Mutating an antibody against a LysR-type helix-turn-helix protein

The target is an HTH lysR-type domain-containing protein from unclassified Candidatus Hydrogenedentes, possibly just one domain of it. The site is mostly helical, with a hydrophobic patch bordered by glutamates and a lysine-rich loop nearby. The binder is an antibody Fv. All structures and outcomes here are computed, not measured, and real binding may differ.

Target sequence: MHLKVSVRIIDSKGRRVFGDGIAELLMLVEETGTIASAARSMNMAYSKAWKIIRNFERALGKKALHCEKGGRKKGSAILTPDAKRLLKTFISTRKNCISFVKKSEKSLLAYFKR

Starting antibody: VH: EVQLVESGGGVVQPGGSLRLSCAVSGFTDSTGQMHWVRQAPGKGLDWVSLITILLDNIYYADSVKGRFTISRDSSKNSLYLQMNSLRTEDTALYYCAKLIIEYTDDKTIYSMIWGQGTMVTVSS VL: DIQMTQSPSSLSASVGDRVTITCRASQSVLYSLNWYQQKPGKAPKLLIYVASNLQSGVPSRFSGSGSGTDFTLTISSLQPEDFATYYCQQSYDQRRTFGPGTKVDIK

Computed backbone of the complex, before any changes:
Amino acid sequence: MHLKVSVRIIDSKGRRVFGDGIAELLMLVEETGTIASAARSMNMAYSKAWKIIRNFERALGKKALHCEKGGRKKGSAILTPDAKRLLKTFISTRKNCISFVKKSEKSLLAYFKR
Amino acid sequence: EVQLVESGGGVVQPGGSLRLSCAVSGFTDSTGQMHWVRQAPGKGLDWVSLITILLDNIYYADSVKGRFTISRDSSKNSLYLQMNSLRTEDTALYYCAKLIIEYTDDKTIYSMIWGQGTMVTVSS
Amino acid sequence: DIQMTQSPSSLSASVGDRVTITCRASQSVLYSLNWYQQKPGKAPKLLIYVASNLQSGVPSRFSGSGSGTDFTLTISSLQPEDFATYYCQQSYDQRRTFGPGTKVDIK
């Protein structure tokens, strides 16, 4: 038995604009080089992956991806500096939350029989 | 420095079971993936399974699906592979590997870190 | 299931030669193709990711090209330390399928 931490960024209407799912999608774009392959790796429809990214970009007010439209790597995508900076901060925040929760984990789980 | 150490290999009869472990040390909690990759003696690399760190999404090679189970314990910084219904063709050196993606200022650091492997021999 | 093939299966070359290894996928993997190097008795080492991106610390004599189904790893001037087996790996779908490998011997 253990505690699990999930960090989410929520807009004023209660909608999730960022979290572990969007973070994994963006990291898969970095690993695989395209939105299509990142979506496929998550067993996610291409149109859904794009919708998630566009909603995130709308909330961010900036692009999250640079998409290569022509030349050597047509159709490829990479994260923008703004998206990379957000991901760095998100990962660090999530790490700090996990570290804090671990300090209390023993005490909280003591109420549950193993 | 991130280091991976596999353990739990050995000799087992066909139909038997083994549980492999991979201890991760020298890292901060990061994102990415953890993998099992095997290599039969004198043969090529054969991808076995992965688990993603953020969502715990799990995927298997067709040759092991239904027989092998990947799992991790974030509290122990460990990756596991439960191998059931073992066959002679599962004989291989089993590597644990970790994909690390780190973002520093304007750069992406993309790294694949490997352990030394643990040998599994399935023979009668 | 995406199947990967490599050509040639083995080769011998002299120091300074230009070496070319090809990798073919059974269906398009777009740019989602990695190259690994493995020396005898050692764990694999990532050389190239996303078809053409050179991993940090990898000598610039290594390069990757291609997209879709056909990919090439090139060593512009073969060095003695390049004796190894080279594997391509697709990362397009959930599976991370490796090719069968190309063994490079130095004459």

Numbering runs sequentially along each chain. Antibody residues are marked heavy or light, and unmarked residues belong to the target. Each variant is built on the incumbent, the best design so far.

In the starting design, heavy D56 in CDR-H2 only grazes K4, and light Q94 in CDR-L3 rests on S41. Can I order heavy D56->G + light Q94->Y without worrying about losing binding?

Prediction: Yes, binding should improve, and this variant becomes the incumbent. The glycine makes no steady contact, while the tyrosine covers S41 and N43, and light D93 forms a salt bridge with R40. Either mutation could be responsible.

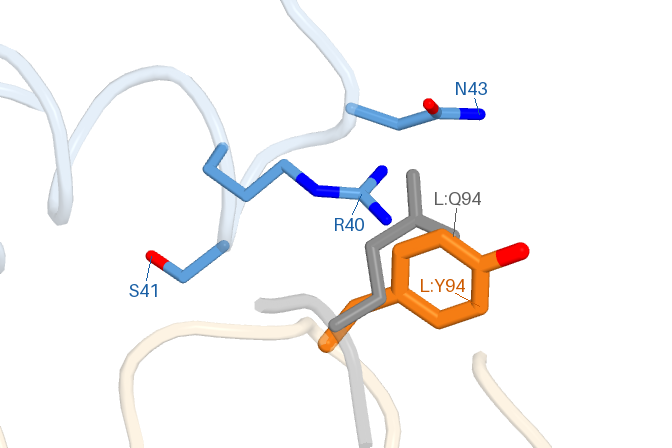
Light Q94->Y beside R40, S41 and N43, with the old side chain gray, the new one orange and target residues blue. Only one of the repeated predictions is pictured each time, with dashes for its possible hydrogen bonds; only those that persist from model to model count as bonds in the text.

Light Y49, in the framework, has no steady target contact, and light D93 holds that salt bridge. Where does light Y49->N + light D93->S stand against the incumbent?

Prediction: Level, so the incumbent stays. The asparagine brushes E30 and E31, and the serine brushes R40 and S41. The salt bridge appears dispensable, perhaps because water competes well for exposed charges.

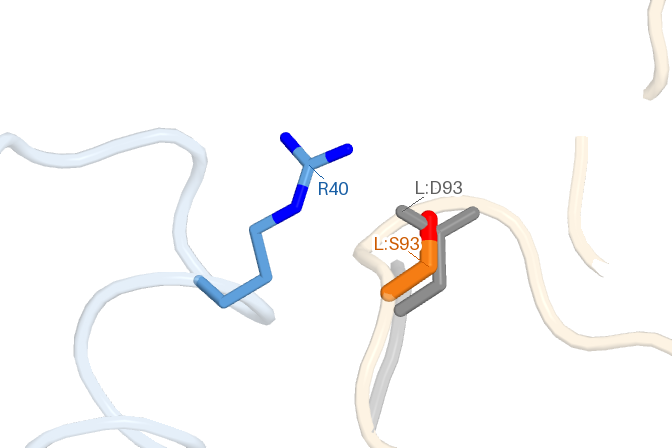
Light D93->S near R40.

Heavy D29 in CDR-H1 leans on K95, while heavy T52 in CDR-H2 packs against E24 and hydrogen bonds to it. What would you anticipate from heavy D29->L + heavy T52->N?

Prediction: A decline in binding. The leucine finds no steady partner. The asparagine keeps the E24 contacts, but heavy L54 loses A23 and heavy L55 loses its backbone hydrogen bond to E24. CDR-H2 may sit less snugly, though neither mutation can be blamed alone.

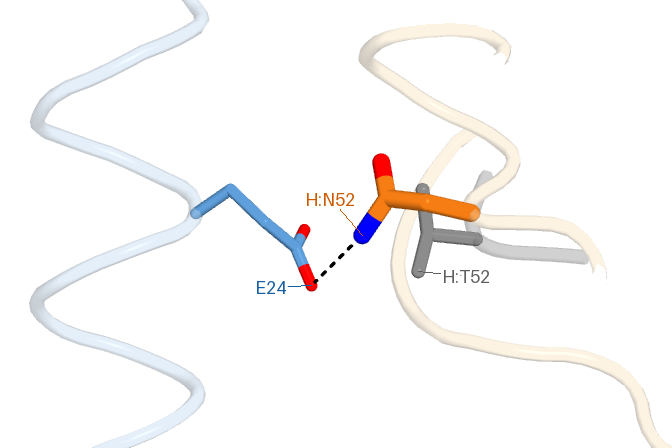
Heavy T52->N beside E24.

Is heavy D29->E, which lengthens the acid lying against K95, safe to order?

Prediction: Yes, binding should hold steady, and the incumbent stays. The glutamate leaves K95 and only skims I91, suggesting that the K95 contact is worth little.

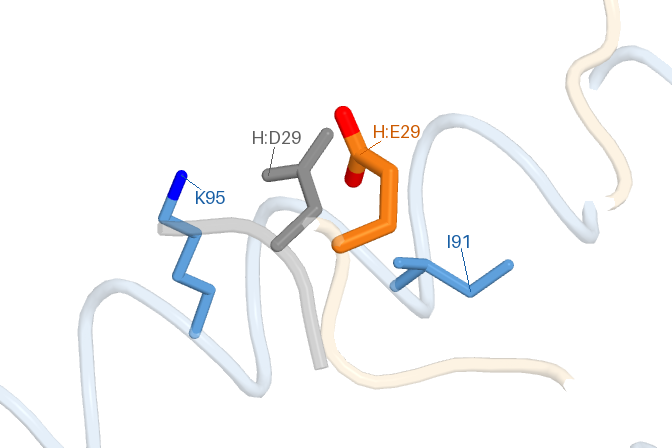
Heavy D29->E with I91 and K95.

In CDR-H3, heavy I101 touches M27, and heavy Y103 nestles among M27, L79, K84 and L87. How does heavy I101->V + heavy Y103->K compare with the incumbent?

Prediction: Far behind. The shorter valine no longer reaches M27, and the lysine packs only against K88. The pair probably strips nonpolar cover from the hydrophobic patch while putting a positive charge among target lysines.

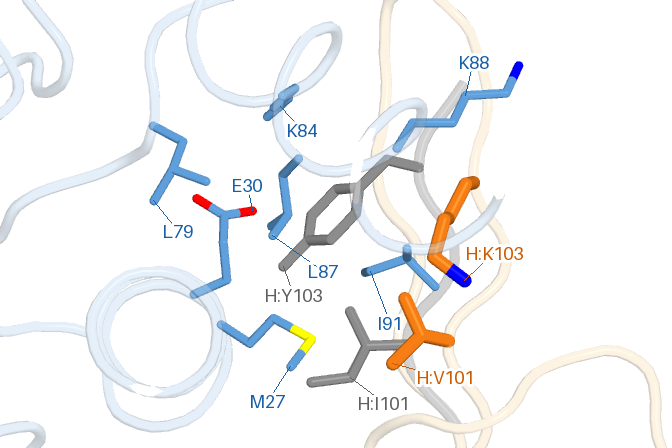
Heavy I101->V + heavy Y103->K among M27, E30, L79, K84, L87, K88 and I91.

Heavy T108 in CDR-H3 hydrogen bonds to E30 and K84. Light S32 in CDR-L1 packs on T32 and hydrogen bonds to its backbone and to S37. What would you expect from heavy T108->Y + light S32->P?

Prediction: A large drop in binding. The tyrosine merely grazes E30 and E31. The proline still touches T32 and S37, but light Y31 slips off K74 and S76, and heavy Y103 loses L79. The bulky ring may not fit, the proline may distort its loop, or both.

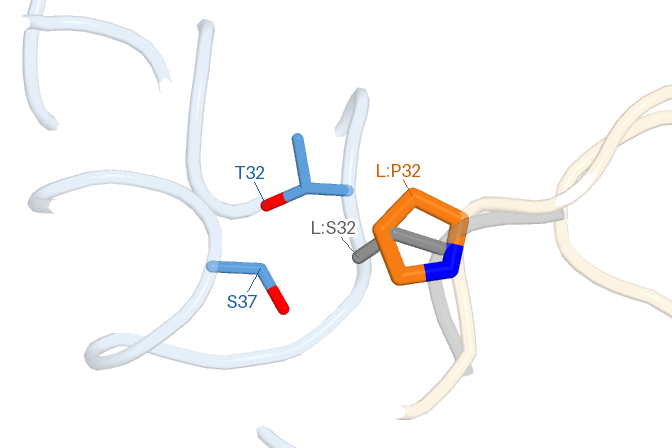
Light S32->P beside T32 and S37.

Heavy L54 packs against A23, E24 and R94, with a backbone hydrogen bond to R94. Can I order heavy L54->R without risking binding?

Prediction: No, binding likely falls sharply. The arginine forms a salt bridge with E24 and lies over D20 and G21, but the whole pose shifts and heavy T52 loses its hydrogen bond to E24. A long cation seems unable to fill the leucine's seat, possibly because R94 repels it.

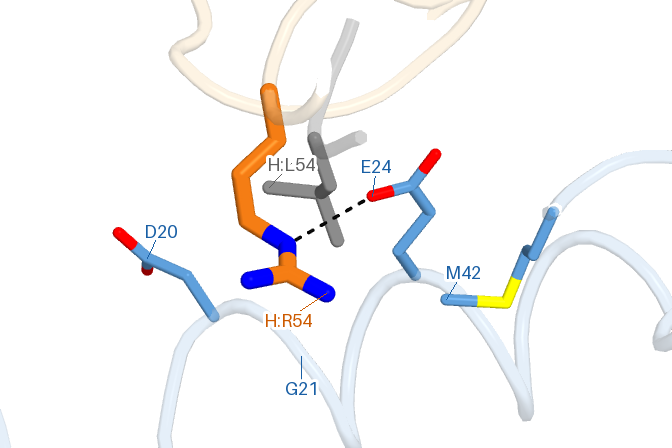
Heavy L54->R with D20, G21, E24 and M42, the incumbent superimposed on the variant's pose.

Heavy Y110 in CDR-H3 rests against E31. Where does heavy Y110->I stand relative to the incumbent?

Prediction: Ahead, making it the new incumbent. Isoleucine keeps the E31 contact, and heavy T108 now packs on E30, although heavy N57 loses a hydrogen bond to E24. The smaller side chain may let the loop settle closer, but the contacts explain this gain only partly.

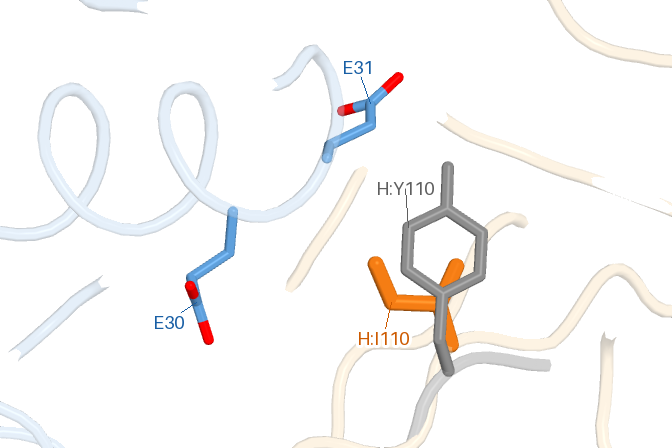
Heavy Y110->I beside E30 and E31.

Heavy G32 in CDR-H1 has no steady contact, while heavy T108 packs on E30 and hydrogen bonds to E30 and K84. What outcome would you anticipate for heavy G32->L + heavy T108->S?

Prediction: An improvement in binding, and both mutations carry forward. The leucine reaches M27, L28 and E31, while the serine keeps E30 and releases K84. Heavy T31 leaves M27 and I91, and heavy Q33 loses its hydrogen bond to E31. Burying more hydrophobic surface is a plausible reason, but the leucine is not tested alone.

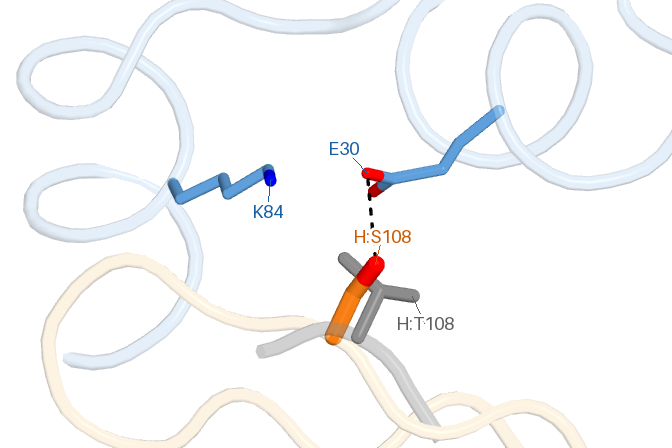
Heavy T108->S with E30 and K84.

Light S32 still hydrogen bonds to S37 and the T32 backbone. Can I order light S32->A without worrying?

Prediction: Yes, binding should hold steady, with no change of incumbent. Alanine gives up the hydrogen bonds but still packs on T32. Their loss is therefore unlikely to explain the earlier drop with the proline-containing pair.

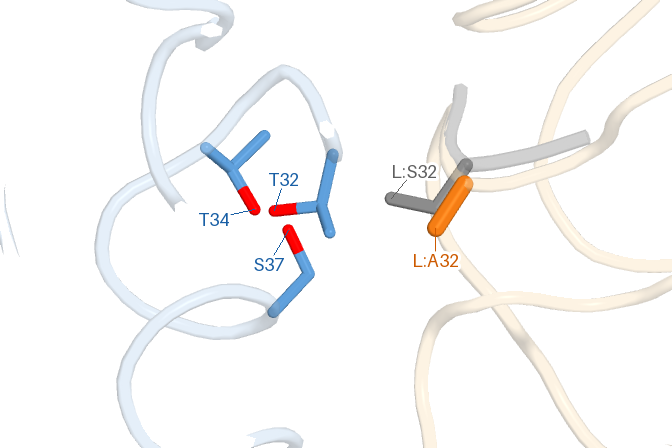
Light S32->A near T32, T34 and S37.

Light Y94 now rests on S41, and light S32 retains its hold on T32 and S37. Where does light S32->A + light Y94->Q stand?

Prediction: Level with the incumbent, which stays. Alanine again touches T32, and the restored glutamine packs on S41 and hydrogen bonds to the R40 backbone. The tyrosine looks unnecessary in this background, which cautions against crediting it with the first variant's gain.

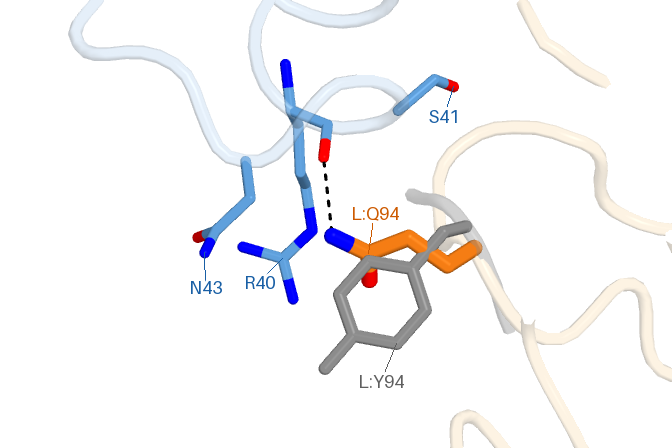
Light Y94->Q with R40, S41 and N43.

Heavy T31 no longer has a steady contact, while light S32 sits against T32. What would you expect from heavy T31->S + light S32->A?

Prediction: Essentially no change in binding, so neither is kept. The new serine just brushes M27, and the alanine stays on T32. With heavy L32 covering M27, the threonine's methyl group probably has little to do.

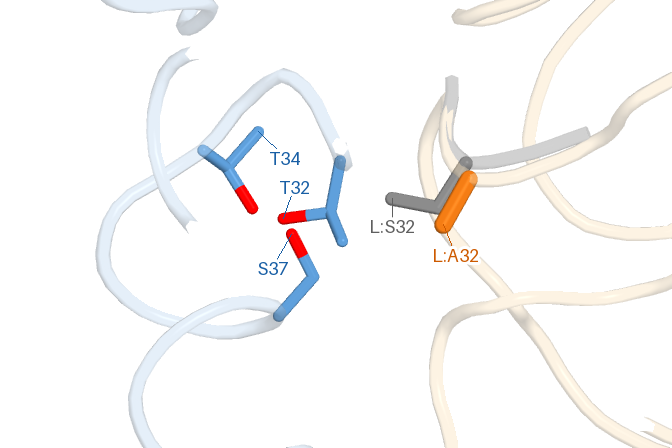
Light S32->A shown with T32, T34 and S37.

Light R95 in CDR-L3 has no steady target contact, unlike light S32 with its hydrogen bonds. Is light S32->A + light R95->P safe to order?

Prediction: Yes, binding should stay about the same, and the incumbent remains. The alanine touches T32, and the proline makes no steady contact. Light R96 loses its salt bridge with E31 as heavy Q33 regains a hydrogen bond there, changes that may offset each other.

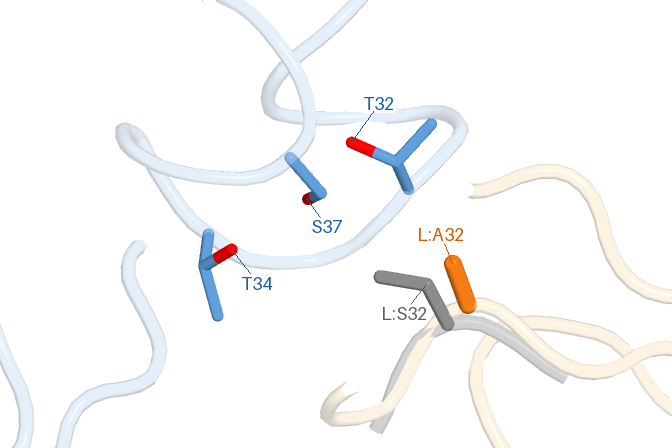
Light S32->A next to T32, T34 and S37.

Heavy Q33 in CDR-H1 only skims L28 in the incumbent. How does heavy Q33->S compare?

Prediction: Level, and it is not adopted. The serine has no steady contact. Heavy N57 regains its hydrogen bond to E24, while heavy Y103 loses M27 and I91. The glutamine seems to contribute little here.

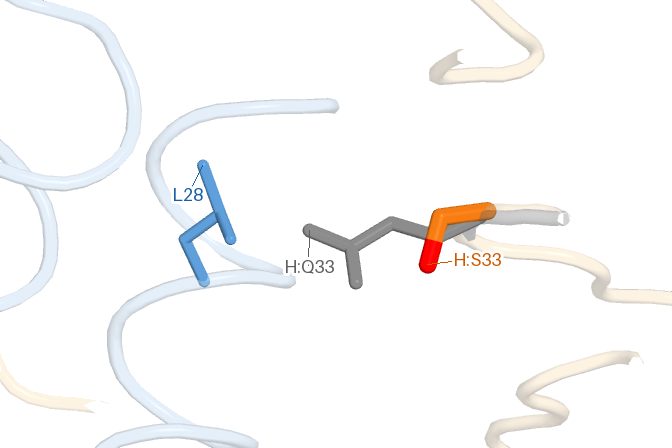
Heavy Q33->S near L28.

Heavy Y103 packs among M27, K84, L87, K88 and I91 and hydrogen bonds to E30, while heavy Q33 grazes L28. What would you anticipate from heavy Q33->S + heavy Y103->F?

Prediction: Essentially unchanged binding, leaving the incumbent in place. The serine again lacks a partner. Phenylalanine loses the hydrogen bond but keeps the packing and adds L79. Since heavy Q33->S alone is neutral, the ring likely matters more than its hydroxyl.

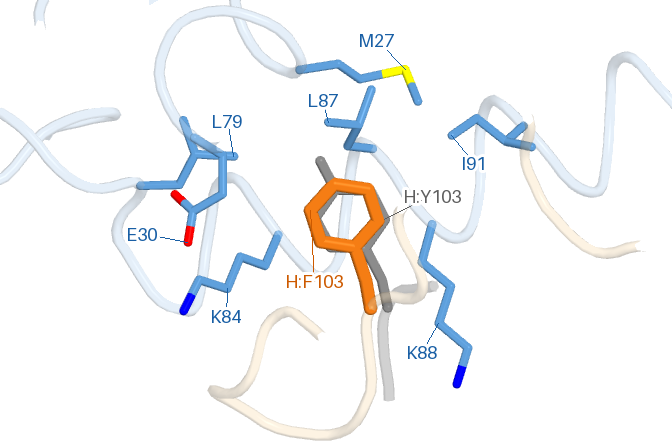
Heavy Y103->F among M27, E30, L79, K84, L87, K88 and I91.

The best design overall carries heavy G32->L + heavy D56->G + heavy T108->S + heavy Y110->I + light Q94->Y. It is predicted to bind far better than the starting antibody, with a confidently modelled interface.

Final antibody: VH: EVQLVESGGGVVQPGGSLRLSCAVSGFTDSTLQMHWVRQAPGKGLDWVSLITILLGNIYYADSVKGRFTISRDSSKNSLYLQMNSLRTEDTALYYCAKLIIEYTDDKSIISMIWGQGTMVTVSS VL: DIQMTQSPSSLSASVGDRVTITCRASQSVLYSLNWYQQKPGKAPKLLIYVASNLQSGVPSRFSGSGSGTDFTLTISSLQPEDFATYYCQQSYDYRRTFGPGTKVDIK

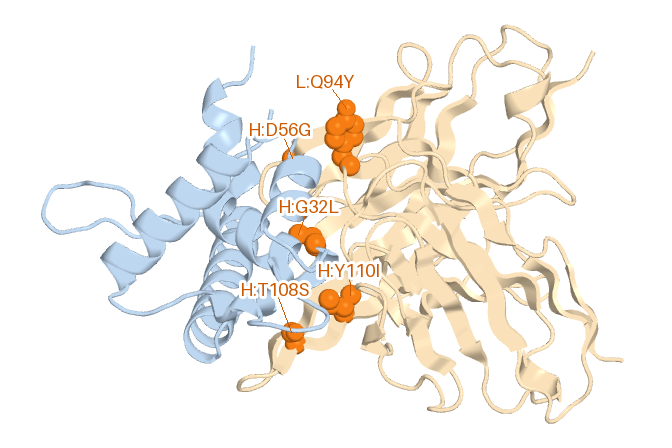
The final complex, with the target pale blue, the antibody pale orange and side chains that differ from the start as orange spheres.

The predictions favor nonpolar cover for the patch around M27, L28, L87 and I91: an aromatic ring at heavy 103, isoleucine at heavy 101 and leucine at heavy 32. They favor leucine at heavy 54 between A23 and R94, with heavy T52 holding E24. Against E30 and E31, the best design uses a small hydroxyl side chain at heavy 108, and isoleucine is preferred to tyrosine at heavy 110. On the light chain, light Y31 lies along the K73 loop, and serine or alanine suits light 32. Light 93 to 95 and heavy 31 and 33 tolerate the changes tried.

The clearest thing to avoid is arginine at heavy 54, despite its salt bridge. Lysine at heavy 103 with valine at heavy 101, tyrosine at heavy 108 with proline at light 32, and leucine at heavy 29 with asparagine at heavy 52 are also disfavored, though only as pairs. Overall, the predictions favor close packing over any single hydrogen bond or salt bridge.